Designing a nanobody against the phosphatase PtpB

One glutamate, set in a helix, stands out at this site on PtpB, the low molecular weight protein-tyrosine-phosphatase of Staphylococcus haemolyticus. The starting nanobody lays a stretch of its CDR2 loop against it.

The target sequence is: MRITFVCTGNTCRSPIAESIAKKMLVDDTINSRGLFAIDGQSVSPESLEVIMEHNLPEPTVAKQFSEKDLNSDLILTMTDMHKQQLVSHYGDNGRIYQLSEYVGEIGDIVDPFGGSIDTYRQTFEQLLYLIGKLRTNS

The starting nanobody is: EVQLVESGGGLVQPGGSLRLSCAASGFTDKYGSMSWVRQAPGKGLEWIGRIGYYGYTYYNPSLKSLVTISRDNSKNTLYLQMNSLRAEDTATYYCARDDIADFLKIYWGQGTTVTVSS

Computed backbone of the complex, before any changes:
């Protein structure tokens, strides 16, 4: 499957999700996008540090979500608000979900922006758990 | 060699408290997530919860108010605190560990038995 993770800037949360999923979902094509991203912007230093601590695949640089990404088999957002923004702008194609809801959990992925490395590590562990449930659901 | 060794089980009276420990050794990946699972006599496995290296926890919703999971990374030890124990908490309690480098491998301890009886 082609799976696209979505957050706001594609520099903090969805790059971590991309790297975890590239490791865990080896048979799938993994991308990440931002709703308000600057194409080519580097992943945050804190997100890269967490990814490197775990020897995970490096994520791609930031890229704006566009209509082409609606062709993904699955679009997984970090928050309910991200889901609602996508559905409001593009319509509901039946493949757009909040990540936690899709795997039977509750809650948004908290934005670690402006926080310490420890805040990014907690975001990492939340994503590790939730993406691990994608493998058991597929 | 990798090992997970549970301890702290035994006989306890209803209403009592117990803290189980699981000592981990031999793992090269220190970042592995750890879990508690129990099996009552004649029943299937029941997942209790999971804790990551950085302390992020998930609990079985039906047990969330009854237990607390913690870990001490300096001792490579996982803990399960149980309070207000009842007869239905009688089970063998297992420790499990994931390896982030190889998610296909889950390591299990041999278990420790808790008996809640007056």

That glutamate is target E125, joined to binder Y53, Y54, G55 and Y56 by hydrogen bonds involving backbone atoms. Binder Y31 in CDR1 rests against target E53 and H54, while CDR3 reaches target K23, M24, L128 and R135. Numbering runs sequentially along each chain, not by an antibody scheme.

All structures and binding effects here are computed predictions, not measurements. Each trial mutates the parent, meaning the best binder so far, and is compared with it.

1. Q: Can G to N at position 55 be regarded as beneficial for engaging the target? A: No, it is predicted to be detrimental. Binder G55 shares a backbone hydrogen bond with target E125, and the variant has no reliably placed binding position. Glycine allows tight turns that a side chain can strain, which may matter in this particular parent. The mutation is dropped.

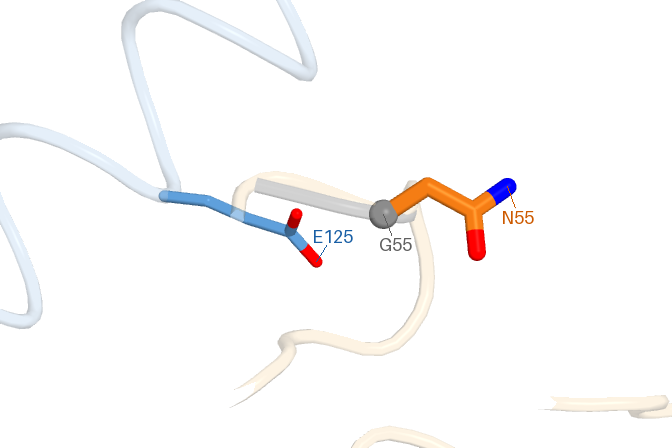
G to N at binder position 55, with the old residue in gray, the new side chain in orange and target E125 in blue. The close-ups each come from a single predicted structure, whose polar contacts are dashed; the description keeps to bonds found in a majority of the models.

2. Q: Might the variant with Y to D at position 54 and Y to L at position 58 bind more poorly? A: Yes, poorer binding is expected, and the parent stays. In CDR2, Y54 hydrogen bonds to target E53 and H54 and lies against target R121 and E125, while binder Y58 meets target E105 and Y129. The variant cannot be placed with confidence. Aspartate would put negative charge near target glutamates, though either mutation could be responsible.

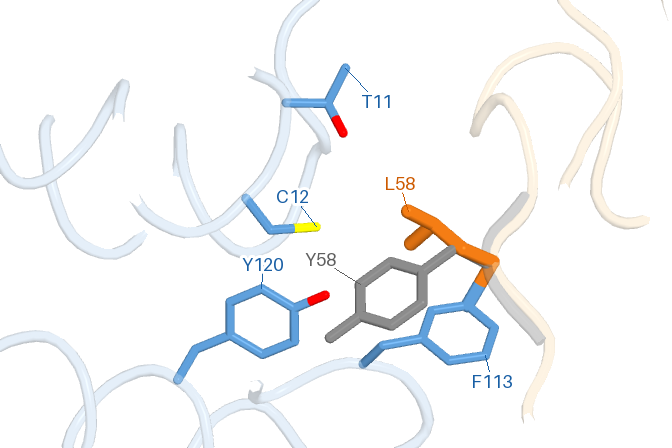
Y to L at position 58, with the old binder overlaid on the new pose, and target T11, C12, F113 and Y120.

3. Q: Could Y to N at position 58 and A to L at position 101 weaken the interaction? A: Unlikely; they are predicted to strengthen it, and both enter the parent. Binder N58 keeps target Y129 but lets go of target E105. In CDR3, L101 trades alanine's backbone hydrogen bond to target K23 for packing against target K23 and L56. Binder Y54, Y56 and I100 gain contacts with target Q122, Y129 and F124 respectively, while binder F103 loses its backbone bond to target R135. Leucine plausibly fills hydrophobic space that alanine leaves empty, but the pair shares the credit.

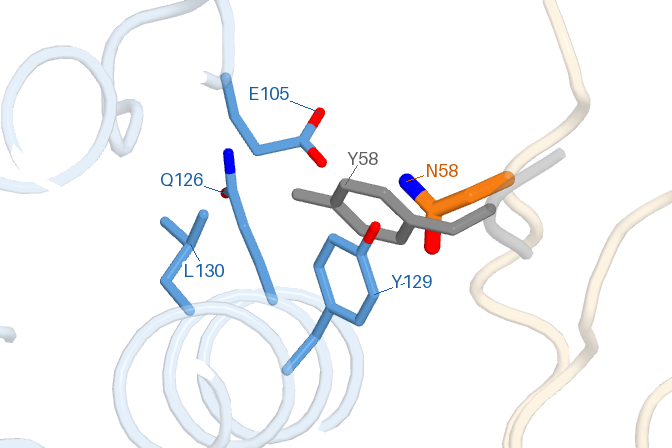
Y to N at position 58, with target E105, Q126, Y129 and L130.

4. Q: Can N to Y at position 58, L to A at position 101 and D to E at position 102 be considered beneficial? A: No, they are computed to be strongly detrimental, and none is kept. Binder N58 and L101, which touch target Y129, K23 and L56, revert to their starting identities, and no dependable complex emerges. Binder D102 has no stable target contact, so its part is unclear.

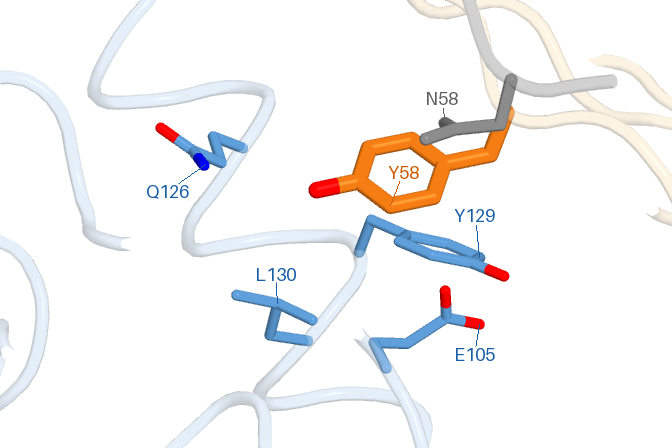
N to Y at position 58, beside target E105, Q126, Y129 and L130.

5. Q: Might the variant with F to N at position 103 bind more poorly? A: No; predicted binding is similar, and the parent stands. This CDR3 phenylalanine leans on target M24 and R135. Asparagine gives up the methionine but hydrogen bonds to the arginine, while binder I100 loses target F124. The polar gain may offset the lost packing.

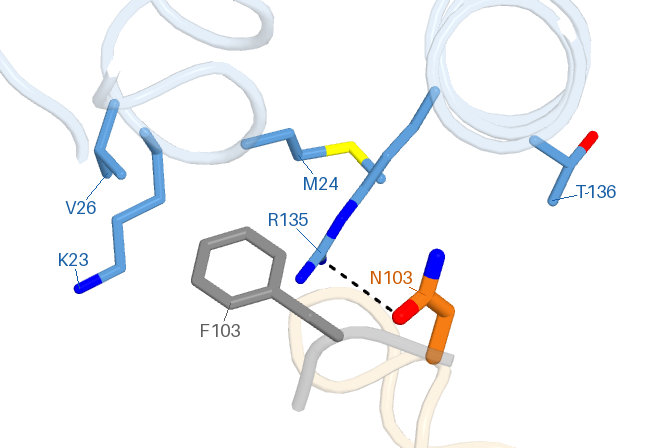
F to N at position 103, with target K23, M24, V26, R135 and T136.

6. Q: Could N to Y at position 58, L to G at position 101 and D to E at position 102 weaken the interaction? A: Yes, a large weakening is predicted, so the parent is retained. The variant finds no convincing fit. Glycine offers nothing to replace leucine against target K23 and L56 and may loosen the loop, although the other mutations could contribute too.

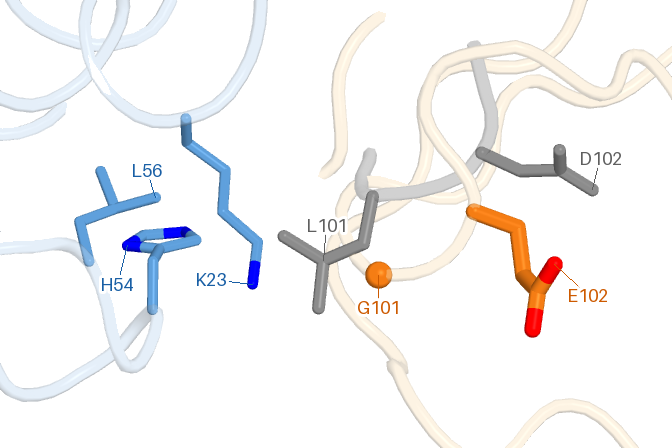
L to G at position 101 and D to E at position 102, with target K23, H54 and L56.

7. Q: Can I to L at position 100, F to N at position 103 and I to E at position 106 be regarded as beneficial? A: Yes, a benefit is predicted, and all three CDR3 mutations are carried forward. Binder L100 keeps target L128, loses target F124 and adds a backbone hydrogen bond to target R135. Binder L101 shifts from target K23 onto target M24 and L128. Binder N103 gives up the phenylalanine's contacts, and position 106 has no lasting contact before or after. The loop may sit better on the hydrophobic patch, but no single mutation can claim the gain.

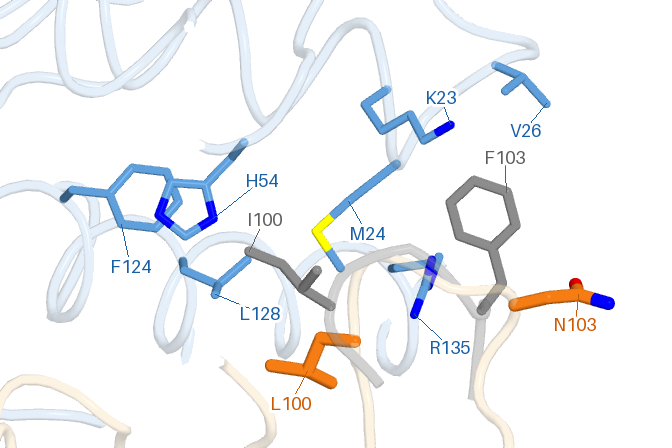
I to L at position 100 and F to N at position 103, with target M24, F124, L128 and R135 among those drawn.

8. Q: Might the variant with D to E at position 98 bind more poorly? A: No; it is expected to bind slightly better, and it becomes the parent. This CDR3 side chain keeps its charge and grows by one methylene group. Neither version touches the target consistently, so the contacts do not explain the small gain.

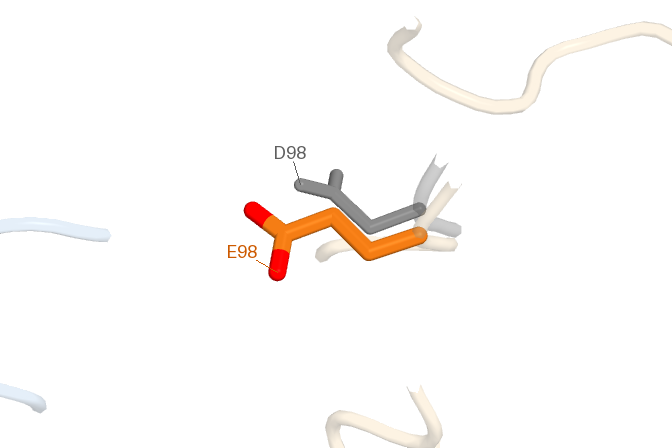
D to E at position 98, with no target residue near enough to draw.

9. Q: Could Y to G at position 56, N to M at position 58 and L to Q at position 101 weaken the interaction? A: Yes, modelled binding is far weaker, and the parent stays. Binder Y56 lies across target E125, Q126 and Y129, with binder N58 also on that tyrosine. Binder L101 nestles among target M24, H54, L56 and L128. Removing a ring and making the leucine polar could undermine both loops, and the variant has no trustworthy pose.

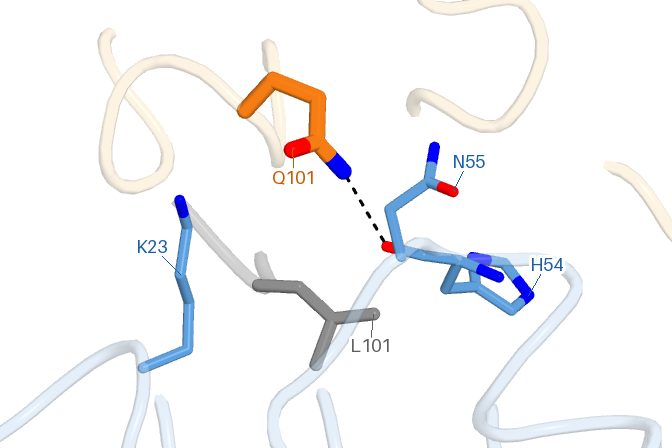
L to Q at position 101, with the old binder overlaid on the new pose, and target K23, H54 and N55.

10. Q: Can N to Y at position 58, L to I at position 100 and L to A at position 101 help engage the target? A: No, they are predicted to be highly detrimental and are discarded. The parent's contacts with target Y129, R135 and the patch around target L128 give way to an uncertain placement. Binder D102 is untouched, so a large loss does not require mutating it.

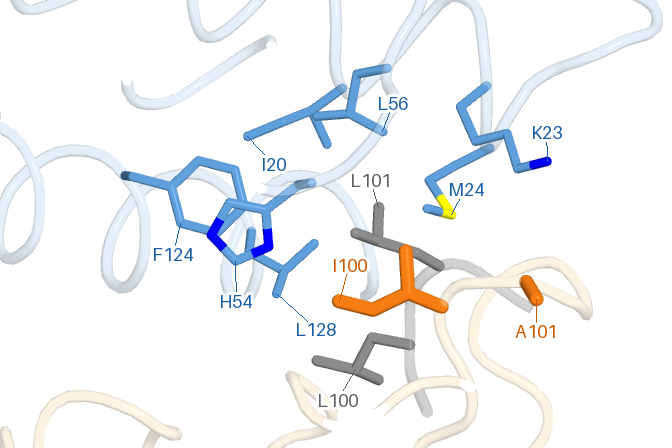
L to I at position 100 and L to A at position 101, with target residues including M24, L56, F124 and L128.

11. Q: Might the variant with N to Y at position 58, L to I at position 100 and D to E at position 102 bind more poorly? A: Yes, much poorer binding is expected, leaving the parent unchanged. The residues meeting target Y129, L128 and R135 change, and keeping binder L101 does not secure a clear pose. Every trial restoring binder Y58 fares badly, which casts suspicion on it, but it never returns alone and the starting design accommodates it.

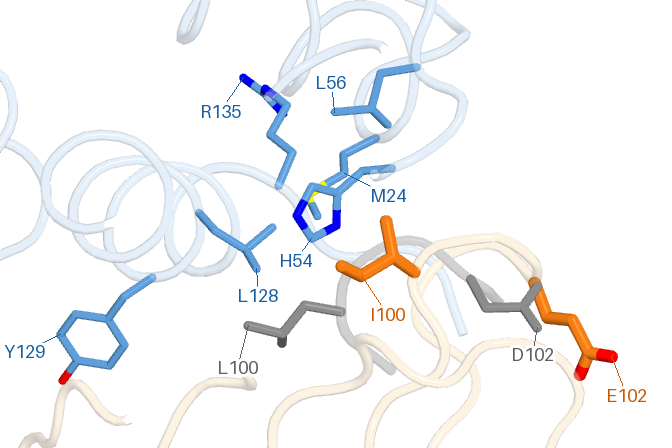
L to I at position 100 and D to E at position 102, with target residues including M24, L128, Y129 and R135.

12. Q: Could Y to N at position 31, R to L at position 50 and Y to N at position 54 weaken the interaction? A: Yes, the predicted weakening is large, and none is adopted. Binder Y31 touches target H54, binder R50 touches target Y129, and binder Y54 reaches from target E53 and H54 to target F124 and E125. Asparagine is probably too short to bridge those helices, but the variant's placement is unresolved and the blame cannot be divided.

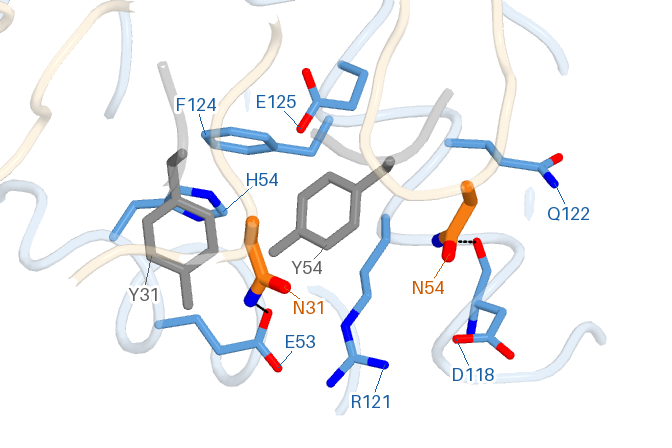
Y to N at positions 54 and 31, with target residues including E53, H54, R121 and E125.

13. Q: Can G to A at position 32 be regarded as beneficial? A: No, it is predicted to be inconsequential, so the parent keeps glycine. Neither residue holds a target contact at this CDR1 position. Elsewhere, binder D102 gains a salt bridge with target K23 and binder Y56 slips off target Y129, changes that may roughly cancel.

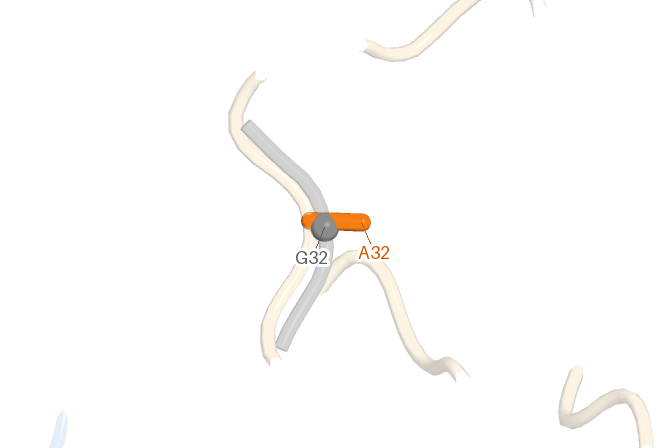
G to A at position 32, with no target residue close enough to show.

14. Q: Might the variant with G to N at position 55 and L to V at position 100 bind more poorly? A: No; similar binding is expected, and the parent remains. Binder N55 preserves the backbone bond to target E125, and binder V100 preserves the contacts with target L128 and R135. Binder L101 and N103 also reach target R135, and binder D102 pairs with target K23. Asparagine is tolerated here, unlike in trial 1, perhaps because a better seated CDR3 compensates.

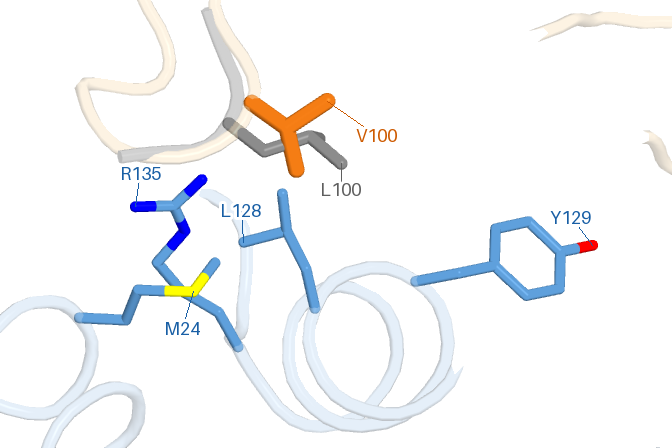
L to V at position 100, with target M24, L128, Y129 and R135.

15. Q: Could Y to H at position 31 and Y to V at position 56 weaken the interaction? A: Yes, they are predicted to weaken it and are set aside. Binder H31 adds a hydrogen bond to target H54, while binder V56 keeps target E125 and Q126 but exchanges target Y129 for Q122. Binder Y54 loses its hydrogen bonds to target E53 and H54. The new histidine may compete with that tyrosine, or the valine may shift the loop.

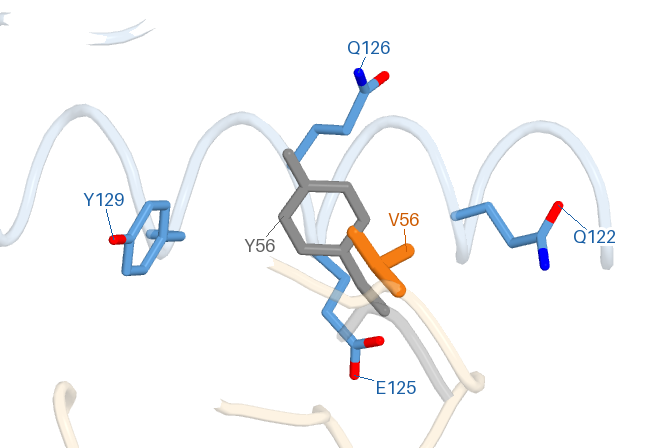
Y to V at position 56, with target Q122, E125, Q126 and Y129.

16. Q: Can R to F at position 50, L to V at position 100 and L to F at position 101 be considered beneficial? A: No, the computed effect is strongly detrimental, and the parent stands. Binder F50 still meets target Y129, binder F101 adds target K23, F124 and R135, and CDR2 gains hydrogen bonds. Yet binder V100 only grazes target L128 and loses its bond to target R135, while binder Y56 leaves target Y129. Since valine is tolerated in trial 14, crowding by either new ring is a reasonable guess. More contacts need not mean a better fit.

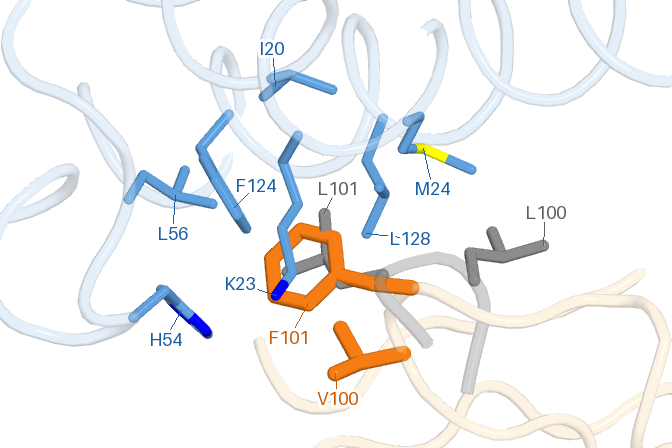
L to F at position 101 and L to V at position 100, with target residues including K23, M24, F124 and L128.

The best design overall comes from trial 8: EVQLVESGGGLVQPGGSLRLSCAASGFTDKYGSMSWVRQAPGKGLEWIGRIGYYGYTNYNPSLKSLVTISRDNSKNTLYLQMNSLRAEDTATYYCAREDLLDNLKEYWGQGTTVTVSS

It carries Y to N at position 58, D to E at position 98, I to L at position 100, A to L at position 101, F to N at position 103 and I to E at position 106. It is predicted to bind far better than the start, with moderate confidence in the modelled interface.

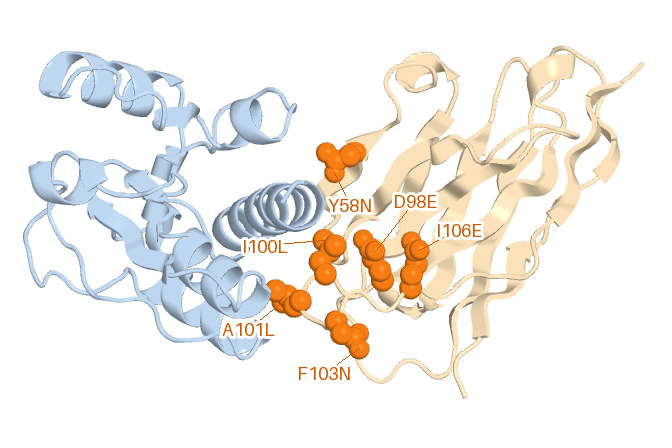
The whole final complex, with the target pale blue, the binder pale orange and side chains that differ from the start as orange spheres.

What, then, does this target want from a binder? In CDR2, the predictions favor backbone hydrogen bonding with target E125, a tyrosine at position 54 reaching target E53 and H54, and another at position 56 lying along target E125, Q126 and Y129. Binder Y31, R50 and a small polar N58 flank them. In CDR3, they favor medium aliphatic side chains: leucine at position 101 among target M24, H54, L56 and L128, and leucine, or perhaps valine, at position 100 against target L128. Target R135 takes a backbone bond from binder L100 and packing from binder L104, and position 103 needs no ring.

The predictions disfavor combinations that shrink the tyrosines at binder positions 54 and 56, restore tyrosine at position 58, or make position 101 tiny, polar or aromatic. Glutamate at position 102 also appears only in poorer variants. These warnings come from grouped mutations, so they are firmer for the combinations than for any one residue.